User: The target's very first methionine lies in the binding site itself. What surrounds it?

Advisor: It begins a short strand, beside a longer strand and a greasy helical surface, in a type IV Mrr restriction endonuclease domain protein from Gammaproteobacteria. The structures and every shift in binding here come from computation, with no measurement to confirm them.

User: These are the sequences.

Target: MITSYRQMISDIQELLNFLNALGIDASLKSHLENDYLEATIFVENYEAGNHSLLTDQGRSALGGLHELFKWLWSIKDSESFNILVPHLRMMAESAIRINSKTPMINPVTGKQDDSTNKLIETIVAMFAIKVGSEVDLDDPINSSGGENPDIIFKHSGDRIAIACKTIRGTSSSALLDNFKSAAKQIERADCDYGYVAINAMNILPHQKIEANVYSDLFVPFNLVTQDIVELLESLKVDAKAELIEIFNNSKVRPVILTFIHSNTRLTSPIGHMSTMIKSTFATELIPDDYTGRDMELLSLVNEFIHNRL

Starting minibinder: FLFYLGSDDEDAIELIEKLNEKLREKKRPDITIYASFYLFVDEDYEEEAEDFYEEVQRNAVQSFLDSLS

Predicted complex (target, then binder):
Amino acid sequence: MITSYRQMISDIQELLNFLNALGIDASLKSHLENDYLEATIFVENYEAGNHSLLTDQGRSALGGLHELFKWLWSIKDSESFNILVPHLRMMAESAIRINSKTPMINPVTGKQDDSTNKLIETIVAMFAIKVGSEVDLDDPINSSGGENPDIIFKHSGDRIAIACKTIRGTSSSALLDNFKSAAKQIERADCDYGYVAINAMNILPHQKIEANVYSDLFVPFNLVTQDIVELLESLKVDAKAELIEIFNNSKVRPVILTFIHSNTRLTSPIGHMSTMIKSTFATELIPDDYTGRDMELLSLVNEFIHNRL
Amino acid sequence: FLFYLGSDDEDAIELIEKLNEKLREKKRPDITIYASFYLFVDEDYEEEAEDFYEEVQRNAVQSFLDSLS
């Protein structure tokens, strides 16, 4: 997709005006205000020809806010929209950049900051509002500490749960533990079946990708893709017996959705361009248990995430 | 093993079909990959960037295909 810097700033301004109309004020030293300022400065420096003043932070803020605009604009007129307001308020107060690693530790509280995990559940919540009904979201502020799935919604007569987990490392055992935790949430939920969504953005080599300029976007795409494929293959090999046990008489479907973004730069006839790479993965964990219903739902969520729904 | 890149370019679609034939031969775990590339451009370049964008997509798919050899 091609978008002009000027159009991106115009869209982001509409986003801020819309959030303000909802009582979500970006002017109170929020991270949303900081990201808007960084995105604005980035575009001003670009248009002034001050390319040495362009920053990775400004590029990431611009890309992330514009992604939020595109997803939100697709659902803003939904009857279910207002259920999302608590998530949007939390995002406005959080360090949220879709394409960057979230801060792991809040410097004031000393507690782990799960902003990236809450971002992926907000994206999946927007998807549920887009295609579903009777949307039920876990409280983003007073969450159950992982006891409830993040999203429950109705689609095609089924009650579907989605449990979102953020991975911190490339260990197949850590991924299995996250999957087990999500599976327990789905089993306890009032749903017919559910899916696990994995946010892999914290394990990506963002600094390496952001620091480089590429002539071929396959290079940075392959860097992220190889790591995710290797992790998923290791899980299937190392945890085969445990995965079979989990899916026996389970409401958890034997598929994983994995989500990644990264920002970088591309060589072009007119100099270096800012670019964003988005990839999602749908993986069958157990052969012969993947259904046409699983395929349909995973296709819809991927089309939504990729701005094609 | 499937790969999707959202493209309306007939040459890119044909390359993606070839890539998917190669990927199926790998007998990897059933993995579906959805990819998107986003270009941020000057307003004055936006119309001219369409041909460049198609080239970027074709080159990435061709490089992916070549990496499987």

How do they meet?

Advisor: The binder's second strand pairs with target M276 to A282 and with the target's first residues. Its second helix covers target I2, L217, F218 and L266. This design is the first incumbent, the best so far, against which a candidate is judged.

User: What does F37M+D42S do?

Advisor: Predicted binding is much weaker. Binder M37 keeps the phenylalanine's contact with target L217 but loses I277, while S42 rests on target Y46 as the aspartate does. A flexible chain may fill this hydrophobic spot less well than a ring, though neither change is tested alone.

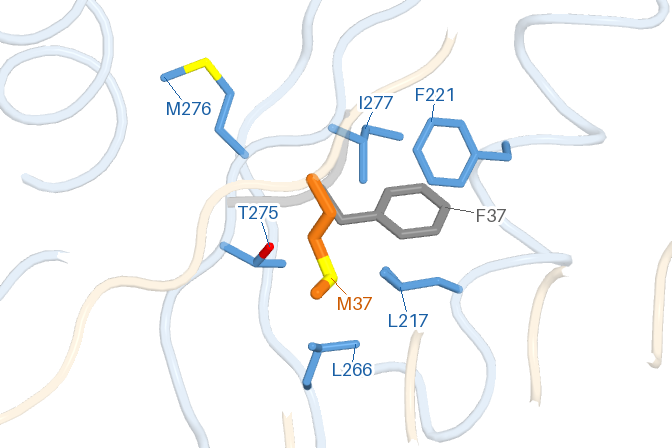
F37M near target L217 and I277, with the old side chain gray, the new orange and target residues blue. In every panel, a dashed line is a polar contact in that particular model; the text follows the consensus of the predictions, so the two can differ.

User: And A35K+F37W?

Advisor: Computed binding goes down sharply. Binder position 35 leaves target F221, and its lysine sits near target R308, where like charges probably repel. Binder W37 trades target I277 for M276 and loses the backbone hydrogen bond to M1.

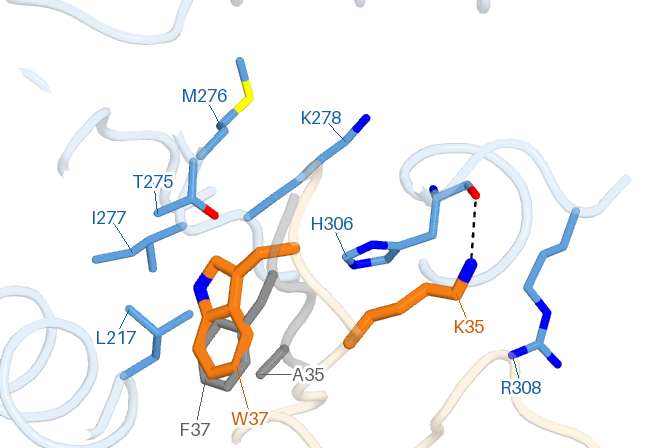
A35K+F37W with target L217, M276, I277, H306 and R308.

User: What about A60I+S63G, on the second helix?

Advisor: This candidate is predicted to bind more tightly and becomes the incumbent. Where alanine touches target F218, binder I60 reaches L217 and F221. Binder G63 gives up the serine's hydrogen bond to target D216, while binder F64 gains target N222 and T225. Fuller hydrophobic packing plausibly outweighs the lost bond, but the changes share the credit.

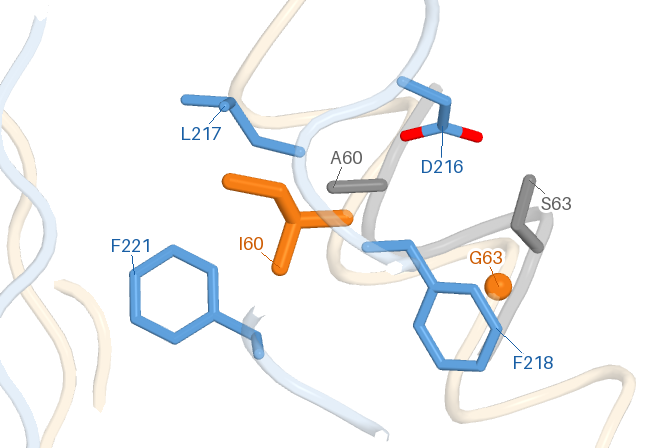
A60I+S63G with target D216, L217, F218 and F221.

User: How does F37W+G63M compare?

Advisor: Predicted binding is weaker. Binder W37 keeps the phenylalanine's partners and adds target L266, and M63 lies against target F218, which glycine only grazes. Binder F64 loses target T225. The added contacts don't explain the drop, although crowding is possible.

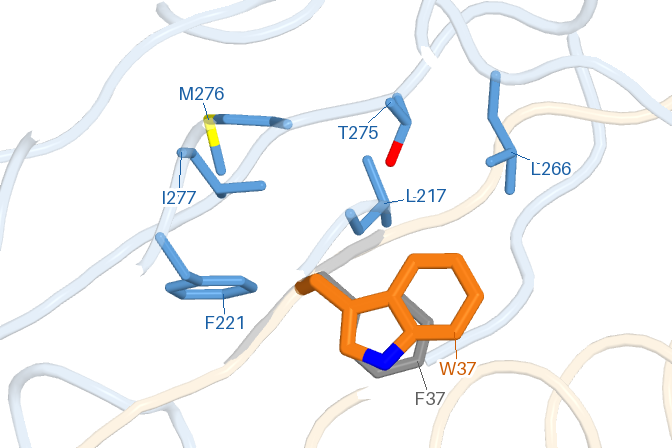
F37W with target L217, F221, L266 and I277.

User: What happens with Y34S+L39I?

Advisor: Computed binding is about level, so the incumbent stays. Binder S34 retains the tyrosine's contacts with target T280, N302 and H306, adding a hydrogen bond to N302. Binder I39 keeps the leucine's strand pairing and target M273, and also touches I2. The ring at 34 appears dispensable.

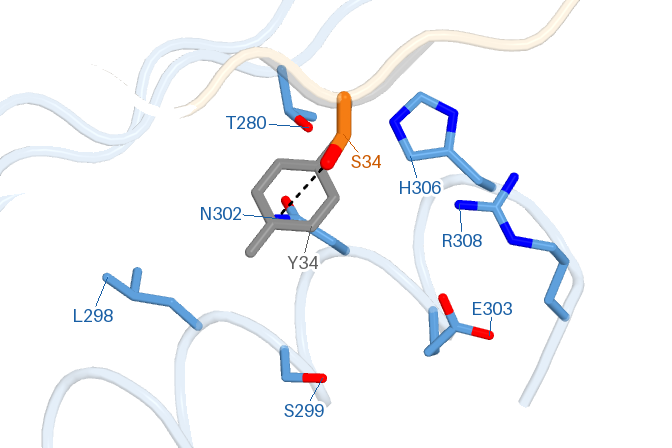
Y34S with target T280, N302 and H306.

User: And E46P+F64N?

Advisor: The pair is predicted to diminish binding greatly, and the binder shifts position. Binder F64 spans target F218, F221, N222 and T225, whereas asparagine makes only a backbone hydrogen bond to D216. Binder P46 loses the glutamate's faint contact with the target's first strand. Losing an aromatic anchor could be responsible, as could proline straining the helix.

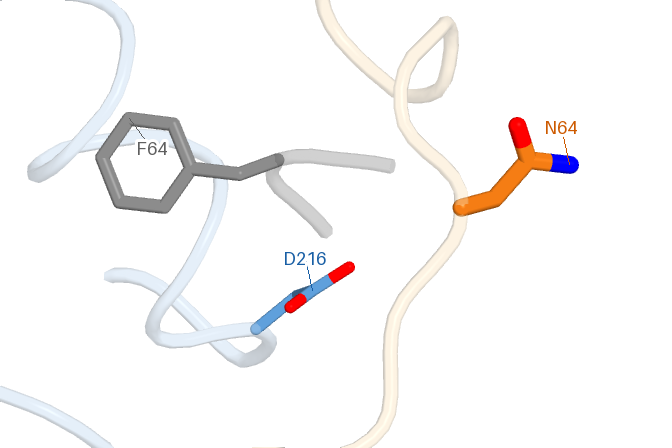
F64N near target D216, with the old binder laid onto the new pose.

User: What does Y34F+Y38S give?

Advisor: Predicted binding hardly moves. Binder F34 still touches target N302 and H306 but loses the backbone hydrogen bond to H306. Binder S38 sheds the tyrosine's packing against target M1, E67, M276 and K278 and its bond to N307, yet keeps the backbone bonds to T275 and M276. Those may be what position 38 chiefly supplies.

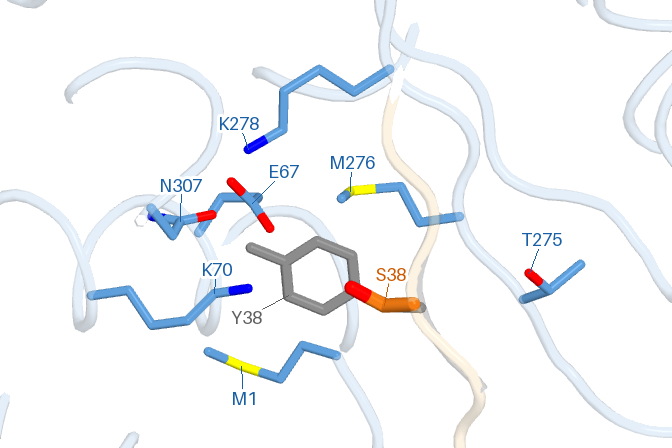
Y38S with target M1, E67, T275, M276, K278 and N307.

User: And Y34T+Y38S?

Advisor: Computed binding goes up, making this the incumbent. Binder T34 keeps the tyrosine's backbone bonds and adds a hydrogen bond to target N302, while S38 holds its backbone bonds and touches target M276. Binder R28 gains a salt bridge to target E284, and binder F1 reaches target T225.

Only position 34 differs from the previous candidate, so threonine outperforms phenylalanine there. Serine also bonds to N302 without a gain, so threonine's branched, strand-favoring shape may matter too.

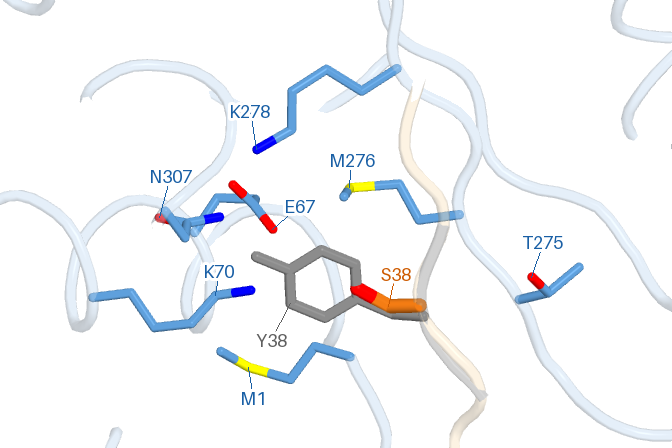
Y38S with target T275, M276 and K278.

User: How does S38F+I60Y fare?

Advisor: It is far less likely to bind, by the model. Binder F38 swaps packing on target M276 for M1 and K278, and Y60 adds target F218 to the isoleucine's contacts. The salt bridges from binder K27 and R28 to target E233 and E284 disappear. Since earlier designs tolerate a ring at 38, excess bulk at 60 is the likelier cause.

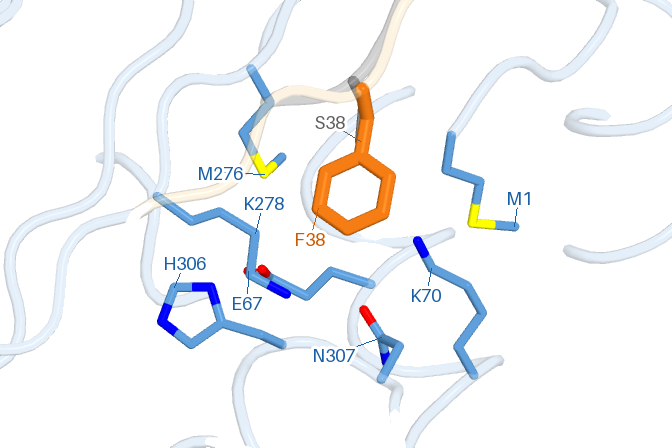
S38F with target M1, M276 and K278.

User: What about A35M+V41T?

Advisor: This one is predicted to bind more weakly. Binder M35 touches target F221, just as alanine does. Binder T41 keeps its strand pairing but loses the valine's packing on target I2 and M273, and the same salt bridges vanish. Either a cramped methionine or a hydroxyl in greasy surroundings could be the cost.

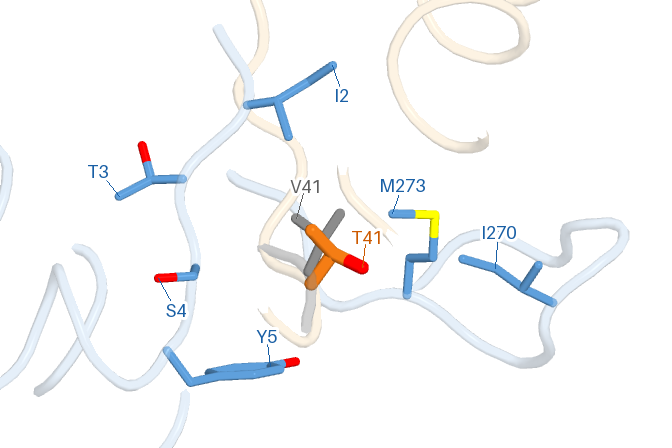
V41T with target I2, T3, Y5 and M273.

User: And Y53H+V61L?

Advisor: Computed binding goes down. Binder H53 reproduces the tyrosine's hydrogen bond to the backbone of target M1 and its packing on M1 and I2. Neither residue at binder position 61 steadily touches the target. Those salt bridges are again missing, but the local contacts offer no explanation.

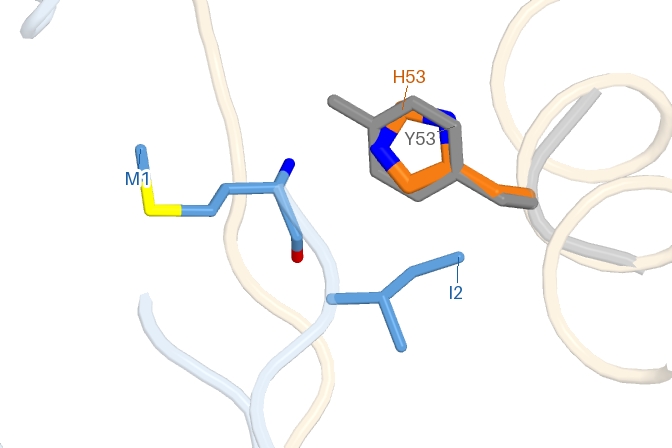
Y53H with target M1 and I2.

User: What comes of L39I+V41T?

Advisor: Predicted binding is essentially unchanged, and neither change is kept. Both binder residues preserve their strand pairing and touch target M273, though T41 loses I2. Threonine seems acceptable here, which points toward A35M as the trouble in the earlier pair.

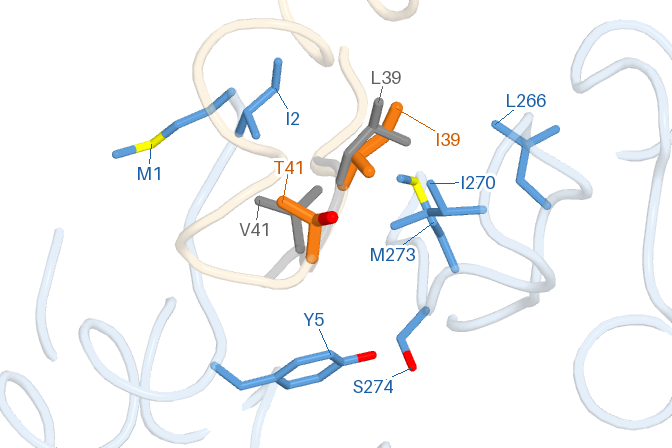
L39I+V41T with target M1, I2, Y5 and M273.

User: How about Y45F+V56A?

Advisor: The candidate is about as likely to bind as the incumbent, by the model. Binder F45 keeps target I270 but loses M273. Binder A56 leaves target L217 and only brushes L266, both of which valine contacts. Some trimming here appears affordable.

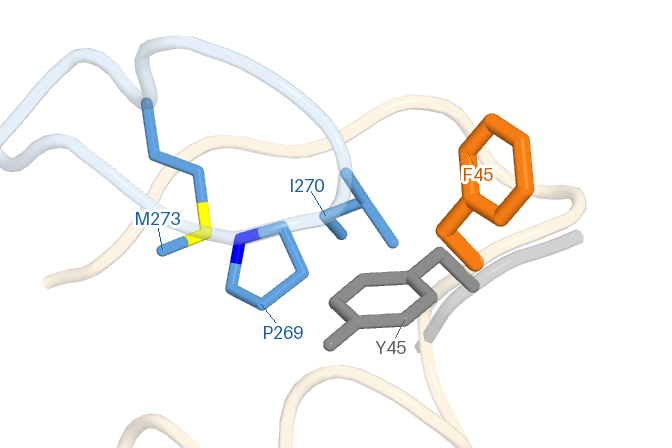
Y45F with target P269, I270 and M273.

User: And T34P+V56L?

Advisor: Predicted binding is far weaker. Binder P34 retains backbone bonds to target T280 and H306 but loses the hydrogen bond to N302. Binder L56 keeps target L266 and loses L217, a loss tolerated with alanine. Proline may distort the strand, or leucine may be too bulky.

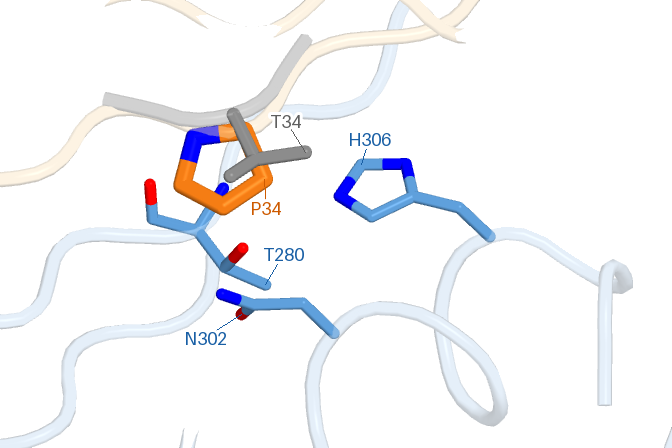
T34P with target T280, N302 and H306.

User: What does T34L+A35H do?

Advisor: It is predicted to diminish binding. Binder L34 lies against target N302 and H306 without the threonine's hydrogen bonds to them. Binder H35 stays on target F221 and adds bonds to T225 and S279, but the K27 and R28 salt bridges go. The lost bonds or the bulk at 35 may outweigh those additions.

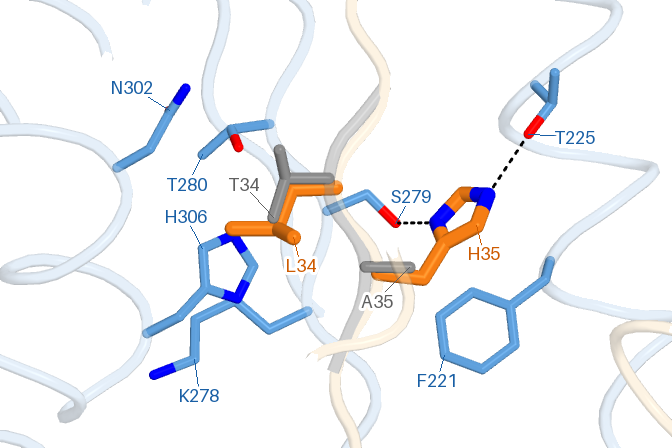
T34L+A35H with target F221, T225, S279, N302 and H306.

User: Which design is best overall?

Advisor: The one carrying Y34T+Y38S+A60I+S63G. Its predicted binding is stronger than the starting design's, and its modelled interface is confident.

Final sequence: FLFYLGSDDEDAIELIEKLNEKLREKKRPDITITASFSLFVDEDYEEEAEDFYEEVQRNIVQGFLDSLS

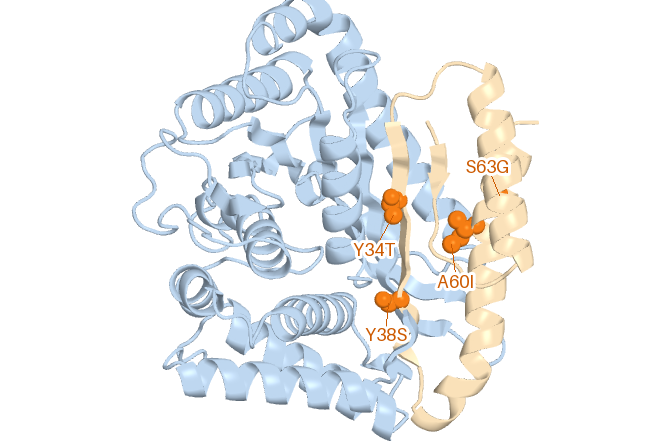
The final complex, target pale blue and binder pale orange, with side chains that differ from the start as orange spheres.

User: What does this target want from a binder?

Advisor: The predictions favor a strand, binder positions 32 to 41, whose backbone pairs with both target strands. Along it they favor threonine at 34 beside target N302 and H306, alanine at 35 against F221, and phenylalanine at 37 against L217 and I277. Serine suffices at 38, and isoleucine at 39 and threonine at 41 are tolerated.

On the helix, they favor isoleucine at 60, paired with glycine at 63, and phenylalanine at 64, covering target L217, F218 and F221. Tyrosine at 53 meets target M1, and salt bridges to target E233 and E284 accompany the best design.

Because changes come in pairs, the cautions are inferences: avoid large or positive side chains at 35, methionine or tryptophan at 37, a bulky ring at 60, a small polar residue at 64, and proline in the strand or helix. Extra contact alone does not ensure stronger predicted binding.